Client: The target is ADP-ribosyl-(dinitrogen reductase) hydrolase from Betaproteobacteria.

Target sequence: MLLNNIVIVPEIRHKLETKHQVREIEVHQCFLNRDGPYVEDTEEEHATDSGYPTEWFVAETDKGRLLKVFFVYENGNVYVKSAFDANEKSIALYEQERDAAG

Starting antibody Fv: VH: EVQLVQSGAEVKKPGSSVKVSCKASGGNSNINPLSWVRQAPGQGLEWMGGINPKFGLINYAQKFQGRVTITADESTSTAYMELSSLRSEDTAVYYCARKNFRKIGGRPTRDSWGQGTLVTVSS VL: NFMLTQPHSVSESPGKTVTISCTRSSGNVDDFSMYWYQQRPGSAPTTVIYRGNIRPSGVPDRFSGSIDSSSNSASLTISGLKTEDEADYYCQSHDIITFALVFGGGTKLTVL

Predicted structure:
Amino acid sequence: MLLNNIVIVPEIRHKLETKHQVREIEVHQCFLNRDGPYVEDTEEEHATDSGYPTEWFVAETDKGRLLKVFFVYENGNVYVKSAFDANEKSIALYEQERDAAG
Amino acid sequence: EVQLVQSGAEVKKPGSSVKVSCKASGGNSNINPLSWVRQAPGQGLEWMGGINPKFGLINYAQKFQGRVTITADESTSTAYMELSSLRSEDTAVYYCARKNFRKIGGRPTRDSWGQGTLVTVSS
Amino acid sequence: NFMLTQPHSVSESPGKTVTISCTRSSGNVDDFSMYWYQQRPGSAPTTVIYRGNIRPSGVPDRFSGSIDSSSNSASLTISGLKTEDEADYYCQSHDIITFALVFGGGTKLTVL
């Protein structure tokens, strides 16, 4: 039985592959490799889509590619919204969040 | 640098339950997943399940589904594994383990493992 | 689901090089990273290889990991063998969907 059901719907999979060159397996690896908090995204446009908050984190794929991953946790499912290469600003912010959480 | 200290050895009768604790100190004890792994005498390592304390997400190995309960108490940085309906085949050393954090772009430290808890099931 | 298969035992002389294999039954070994653990008698396991080829802090550089796509296997190589390397070695990978840990059966290394 899966308690952490990661859902990547076809539209999102297509966006990840074509716009961001991110494979679905790389997103799963990032969830596995995450070593830090989930950070709530306070952008209004993300908050209005589902009624549940959008959250994000930065993690490495197994080959060391750094991705910023966005998701919504709803009723036991993790709905991936986006994933793309993390920039320096996002990495620095995430490290700050890790330091505060730990 | 996270240290995991487990509760002491136990001797149990068949049909009873055991609850093993795993207390974390140092590091990011409240945000990283923790796994339970057992090793019967002379046998290999066997994953039992894990917990992500941040979301309260729990995953159990199918073999133990229905008999194992994994919980965590964030206020004491302690995780628990309870195994019910014990049988002689459950005689094993039970380990808790968690990944240590790494700086993005840095080299990881070794994972933390508890010292192990011997559970002996005999009549 | 998948299985990881290791040789039951290997032996080699001090100063020599040993390679321990770990064959993955399904799924591409290039896509699913392999971890390696060392366990001495009476002790908890310790990680010697992280995500295919990364050595955690404190692990000597004579330990290395590699991948062979043609046989769908990973290997742990220990060069310059020392008697303290005598231990059981386990490979481990994740079921990427369930996050379950899957261990190989273990390999007993004897240093003679």

Consultant: All structures and outcomes here are computed predictions, and none is confirmed by experiment.

Client: I number each chain sequentially, with H: for heavy, L: for light and no prefix for the target. What happens with H:I58->W, H:N59->Y and L:H94->M?

Consultant: This step scores far below the starting design, which remains the running best. Originally H:I58 rests against L3, H:N59 grazes M1 and L3, and L:H94 lies against L32. The edited antibody has no reliable predicted placement, so contacts cannot explain the loss or single out an edit.

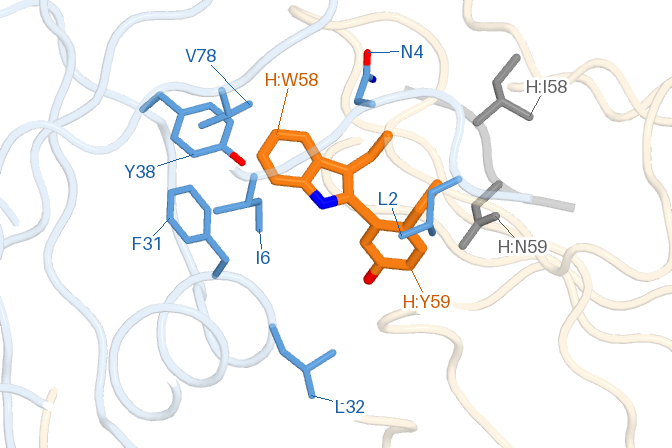
H:N59->Y and H:I58->W near target L2, N4, I6 and Y38, with old side chains gray, new ones orange and target residues blue. Only one of the repeated predictions is pictured each time, with dashes for its possible hydrogen bonds; a bond that most other predictions lack is treated as absent in the text.

Client: What about H:N52->E?

Consultant: It is predicted to improve binding and becomes the running best. In CDR-H2, the asparagine only brushes R34 and Y38. Glutamate forms a salt bridge with R34 and touches L2, while L:F99 gains contact with L3. Placing a negative charge beside the target's arginine is the likely benefit.

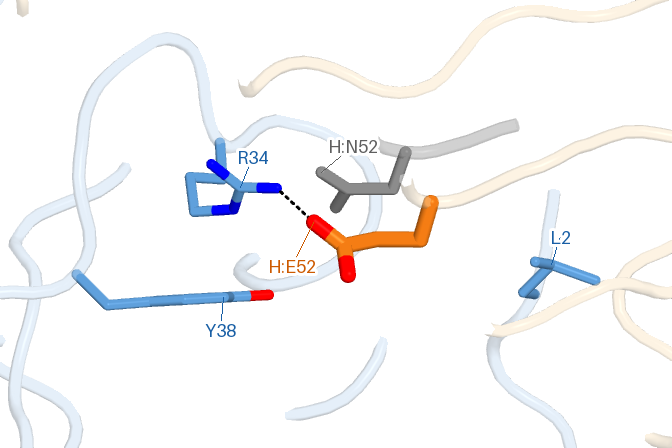
H:N52->E with target L2, R34 and Y38.

Client: And H:P33->I with L:S33->G?

Consultant: The pair comes out far ahead in the prediction, and both edits carry forward. The CDR-H1 proline hardly reaches M1 and R34, whereas isoleucine settles against the hydrophobic L32. In CDR-L1, glycine gives up serine's side-chain hydrogen bond and packing with D62 but bonds to it through the backbone. H:E52 also gains a hydrogen bond to Y38, and H:N59 meets M1. Better hydrophobic packing may contribute, though neither edit can be credited alone.

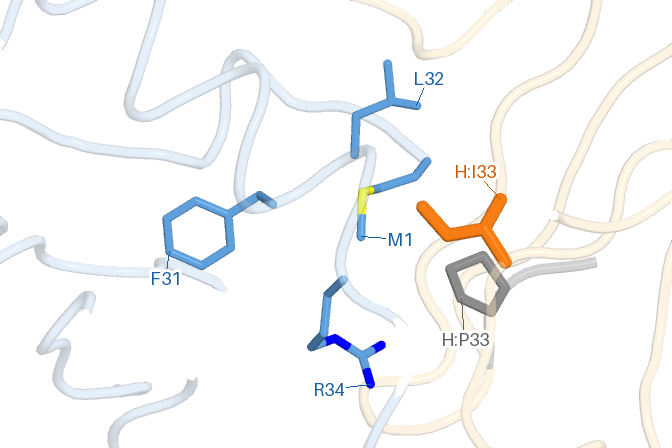
H:P33->I with target M1, F31, L32 and R34.

Client: How do H:I31->N and H:I104->L fare?

Consultant: They score about level with the running best and are not kept. H:N31 preserves the backbone hydrogen bond to R34 and contact with G36, but loses P37. In CDR-H3, H:I104 nestles among V58, L66, I91, Y94 and E95, a largely hydrophobic patch. Leucine loses I91 and Y94 while retaining the backbone bond to E95, and H:G105 adds one to E60.

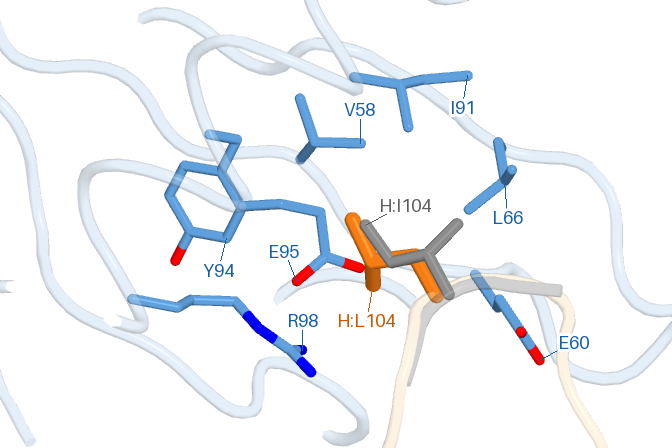
H:I104->L with target V58, L66, I91, Y94 and E95.

Client: What do L:R51->S and L:H94->L do?

Consultant: They are predicted to destabilize the complex greatly, so both are dropped. L:R51, in CDR-L2, makes a salt bridge with E60, bonds to the T61 backbone and lies against N33 and D62. Serine offers only a hydrogen bond to D62. In CDR-L3, leucine loses most of histidine's contact with L32, and L:F99 leaves L32 too. Either the missing charge or the looser packing could be responsible.

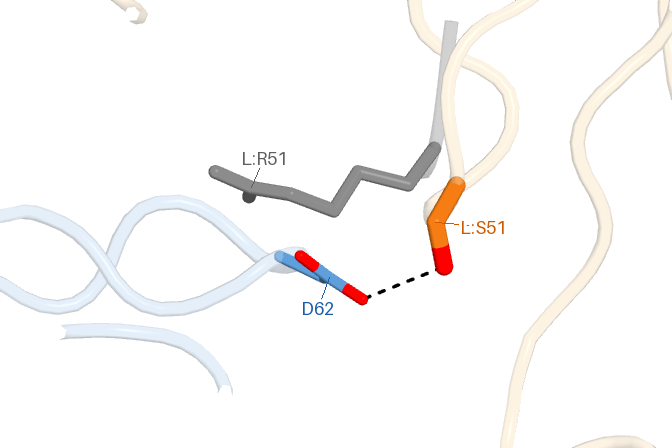
L:R51->S beside target D62, with the old binder overlaid on the new pose.

Client: What about H:I104->D?

Consultant: That design is less likely to bind, by the model, and is set aside. Aspartate holds no stable target contact where isoleucine fills the patch around L66 and I91. Hydrogen bonds from H:N32 to G36 and L:D30 to K63 also disappear. A short, charged side chain probably suits this greasy surface poorly.

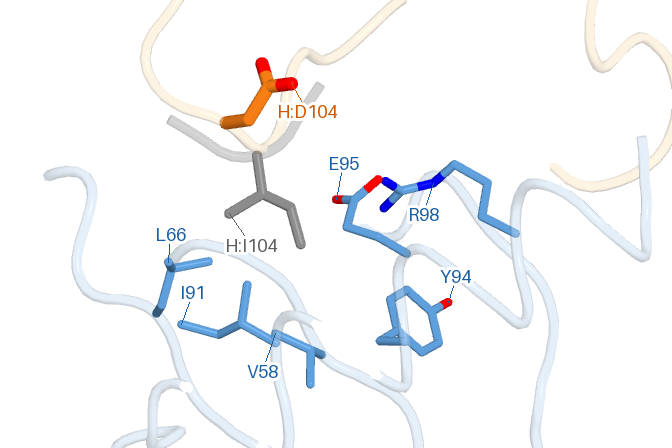
H:I104->D with target V58, L66, I91, Y94 and E95.

Client: And H:L57->I together with L:R51->N?

Consultant: This step falls far behind in the prediction, leaving the running best unchanged. In CDR-H2, H:L57 touches M1, while its replacement meets L3 and Y73. L:N51 still contacts D62 but lacks arginine's links to N33, E60 and T61. The lost salt bridge is again a suspect, although the accompanying edit prevents a firm assignment.

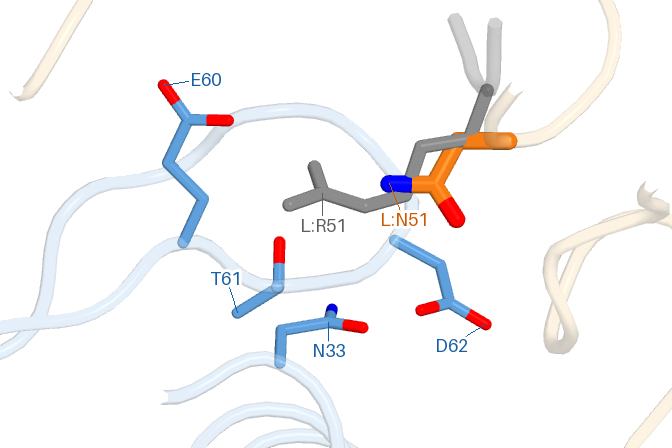
L:R51->N with target N33, E60, T61 and D62.

Client: What does L:R51->H do by itself?

Consultant: It is predicted to impair binding, so arginine stays. Histidine hydrogen-bonds to E60 and the D62 backbone, but the salt bridge and T61 bond are gone, and L:I96 loses H28. This isolated edit suggests that the acidic patch prefers a long, positive side chain, which serine, asparagine and mostly neutral histidine cannot supply.

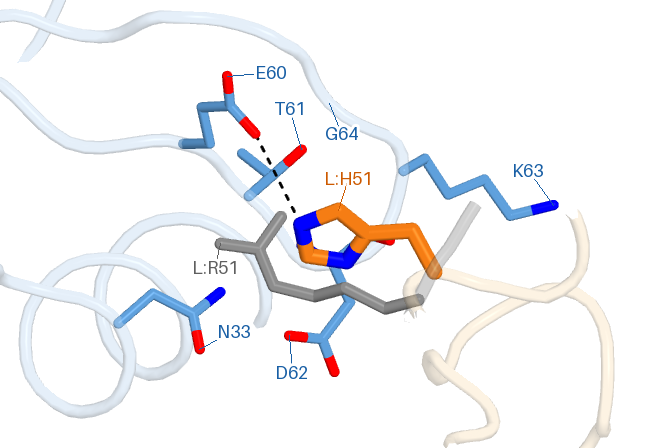
L:R51->H with target N33, E60, T61 and D62.

Client: How about H:I31->N, H:K54->R and H:I104->L?

Consultant: Predicted binding is essentially unchanged, and none is adopted. H:N31 keeps the contacts with R34, G36 and P37. In CDR-H2, arginine lies against Y38 as lysine does and adds a salt bridge with E55. H:L104 loses I91, while H:G105 bonds to E60 and L:I97 meets N4. The added contacts bring no net advantage.

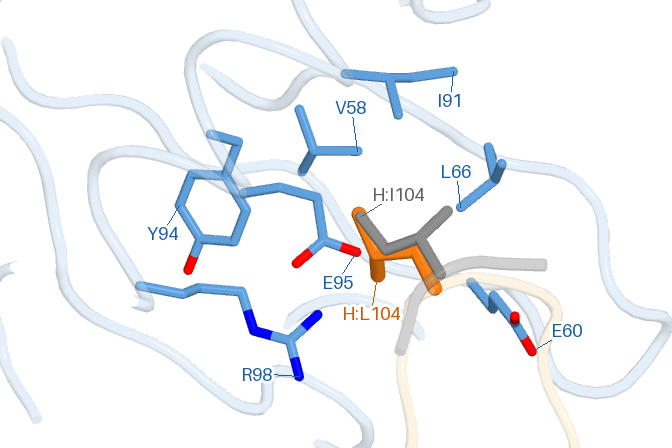
H:I104->L with target V58, E60, L66, I91 and Y94.

Client: What comes of H:I58->T, H:F101->V and L:I96->V?

Consultant: Together they score above the running best, and all three carry forward. H:T58 stays at the fringe of the target's N-terminus, much like the isoleucine. H:F101 only skims D35 and R98, and valine skims just D35. In CDR-L3, L:I96 leans on I25 and H28, whereas valine meets L32 and makes a backbone hydrogen bond to H28. H:L57 also gains N5. Smaller side chains may let the loops settle better, but their separate contributions are unknown.

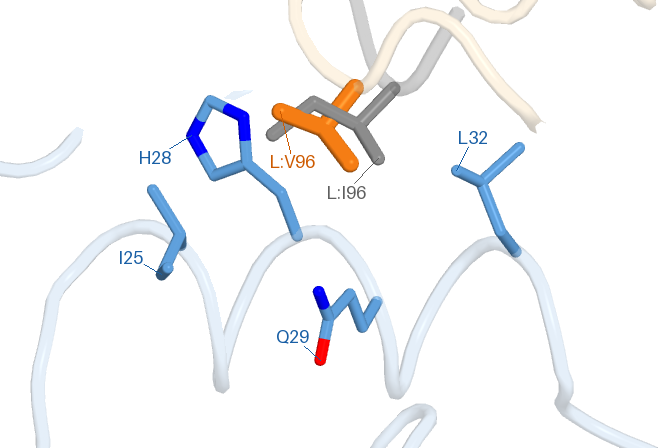
L:I96->V with target I25, H28, Q29 and L32.

Client: And H:I104->L with L:I97->S?

Consultant: The pair comes out behind in the prediction and is discarded. In this running best, H:I104 contacts L66, I91 and E95, and leucine adds V58, Y94 and R98. L:I97 is only loosely near L3 and H28, as serine is near N4. L:D31 loses I25, but the contacts do not clearly explain the decline.

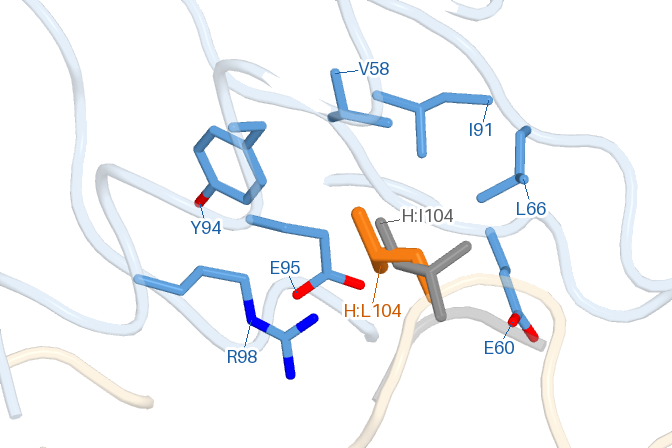
H:I104->L with target V58, L66, I91, Y94 and R98.

Client: What do H:I31->N, H:K54->R and H:I104->L do on this running best?

Consultant: They make no appreciable difference in the model and are left out. H:N31 trades packing with G36 and P37 for a side-chain hydrogen bond to R34, and H:R54 again pairs with E55. H:L104 gains V58, Y94 and R98 but loses I91. Elsewhere, H:N28 and H:R102 lose hydrogen bonds to R98, so gains and losses may cancel.

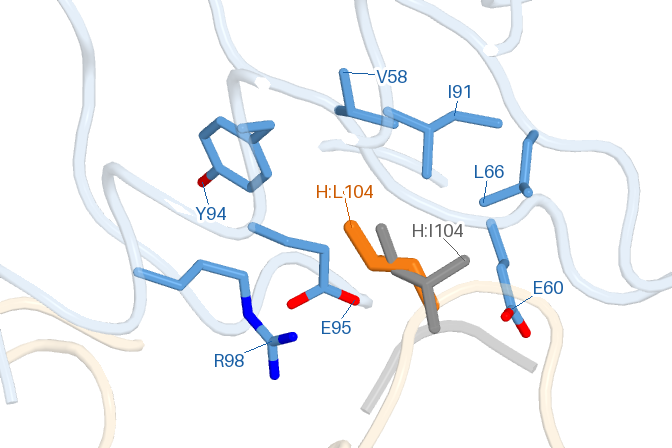
H:I104->L with target V58, I91, Y94, E95 and R98.

Client: And H:I104->L alone?

Consultant: It scores below the running best, so isoleucine remains. Leucine adds V58 and Y94 to the existing contacts, yet the bonds from H:N28 and H:R102 to R98 vanish, as does L:D31's contact with I25. Its different branching may shift neighboring loops, so touching more residues need not help. Comparison with the previous step suggests that H:I31->N and H:K54->R, singly or together, offset this cost.

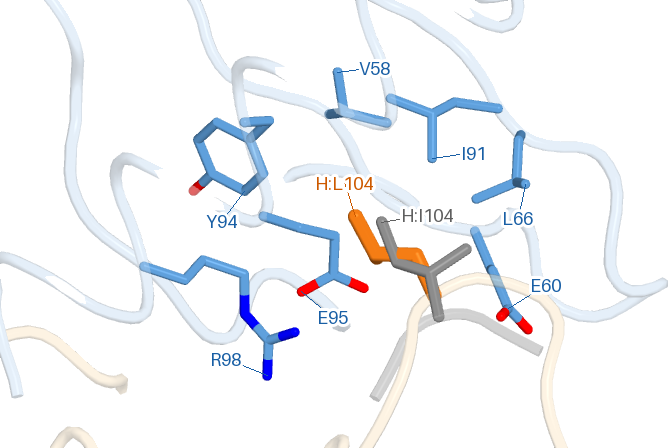
H:I104->L with target V58, L66, Y94, E95 and R98.

Client: How does H:N32->F fare?

Consultant: The model makes it less likely to bind, and it is not retained. This CDR-H1 asparagine hydrogen-bonds to D35 and the G36 backbone. Phenylalanine covers both residues, but its ring cannot replace those bonds. H:N28, H:I31 and H:E52 also lose hydrogen bonds, suggesting that a small polar residue here supports a wider network.

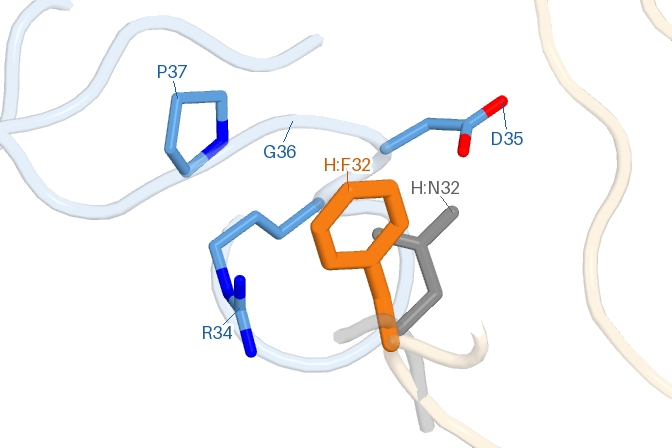
H:N32->F with target R34, D35, G36 and P37.

Client: What about H:I31->N, H:E52->D and H:R102->K?

Consultant: The prediction is roughly a tie, so the running best stands. H:N31 loses P37 but adds a backbone bond with G36. Aspartate preserves glutamate's salt bridge with R34 and hydrogen bond to Y38, suggesting that either acid fits. In CDR-H3, lysine gives up arginine's E60 salt bridge and backbone bonds to D35 and R98. New contacts from H:N28, H:N30 and H:F55 may compensate.

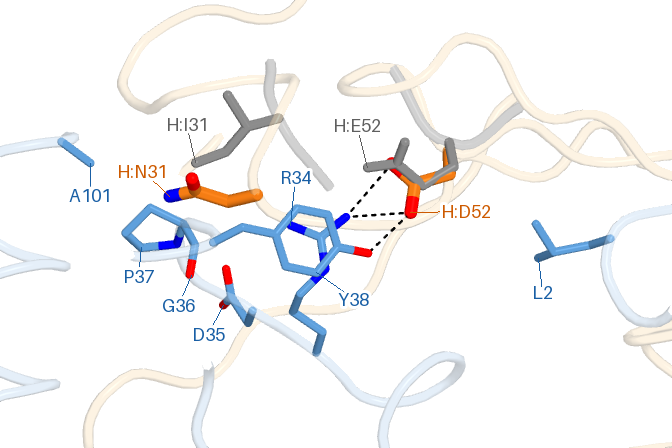
H:I31->N and H:E52->D with target R34, G36, P37 and Y38.

Client: And H:I31->N with H:K99->P?

Consultant: This step scores about the same, and neither edit is taken up. H:N31 retains the backbone bond to R34 but leaves G36 and P37. H:K99, in CDR-H3, rests against N33, whereas proline only grazes L32. H:V101 gains D35, while H:N32 and H:I104 lose bonds to G36 and E95, respectively. The contacts do not explain why these losses cost so little.

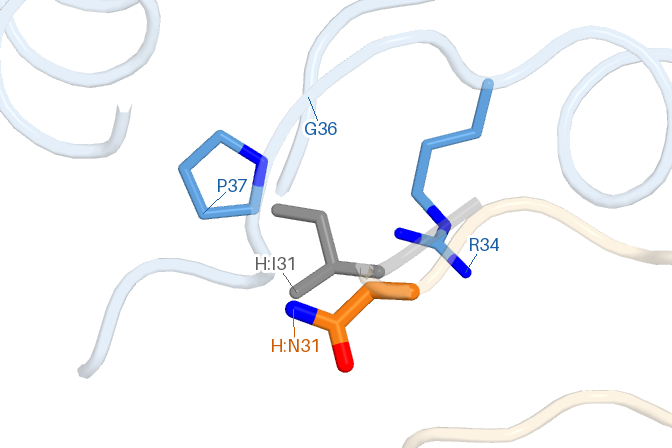
H:I31->N with target R34, G36 and P37.

Client: Which design is best overall?

Consultant: It carries H:P33->I, H:N52->E, H:I58->T, H:F101->V, L:S33->G and L:I96->V. It scores far above the start, with a confidently predicted interface.

Final sequence: VH: EVQLVQSGAEVKKPGSSVKVSCKASGGNSNINILSWVRQAPGQGLEWMGGIEPKFGLTNYAQKFQGRVTITADESTSTAYMELSSLRSEDTAVYYCARKNVRKIGGRPTRDSWGQGTLVTVSS VL: NFMLTQPHSVSESPGKTVTISCTRSSGNVDDFGMYWYQQRPGSAPTTVIYRGNIRPSGVPDRFSGSIDSSSNSASLTISGLKTEDEADYYCQSHDVITFALVFGGGTKLTVL

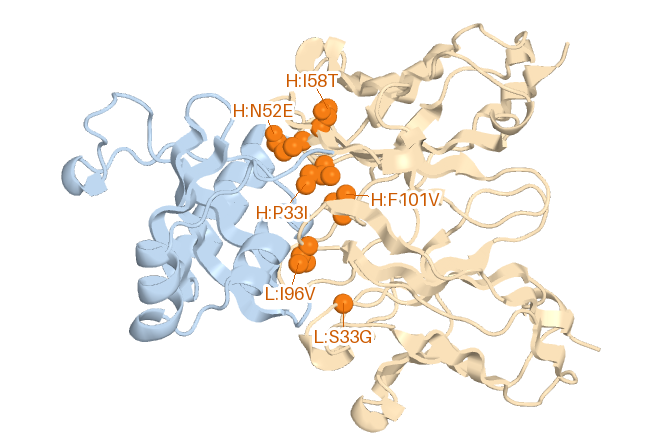
The final complex, with the target pale blue, the binder pale orange and side chains that differ from the start as orange spheres.

Client: What does this target want from a binder?

Consultant: The predictions favor complementary charges: arginine at L:51 facing E60 and D62, and an acid at H:52 facing R34 and Y38. They favor isoleucine at H:104 against L66 and I91, and asparagine at H:32 bonding to D35 and G36. Single edits support each of these choices.

Grouped edits suggest compact hydrophobic residues at H:33 and L:96 around L32, along with glycine at L:33 and smaller residues at H:58 and H:101. H:F55 against Y38, F71 and Y73, and L:F99 against I6 and L32, also carry the modelled interface, though no edit tests them.

The predictions argue against replacing L:R51 with shorter, neutral residues, putting aspartate or an unaccompanied leucine at H:104, and placing phenylalanine at H:32. Bulky aromatics at H:58 and H:59 and replacements of L:H94 also deserve caution, although that evidence comes only from combined edits.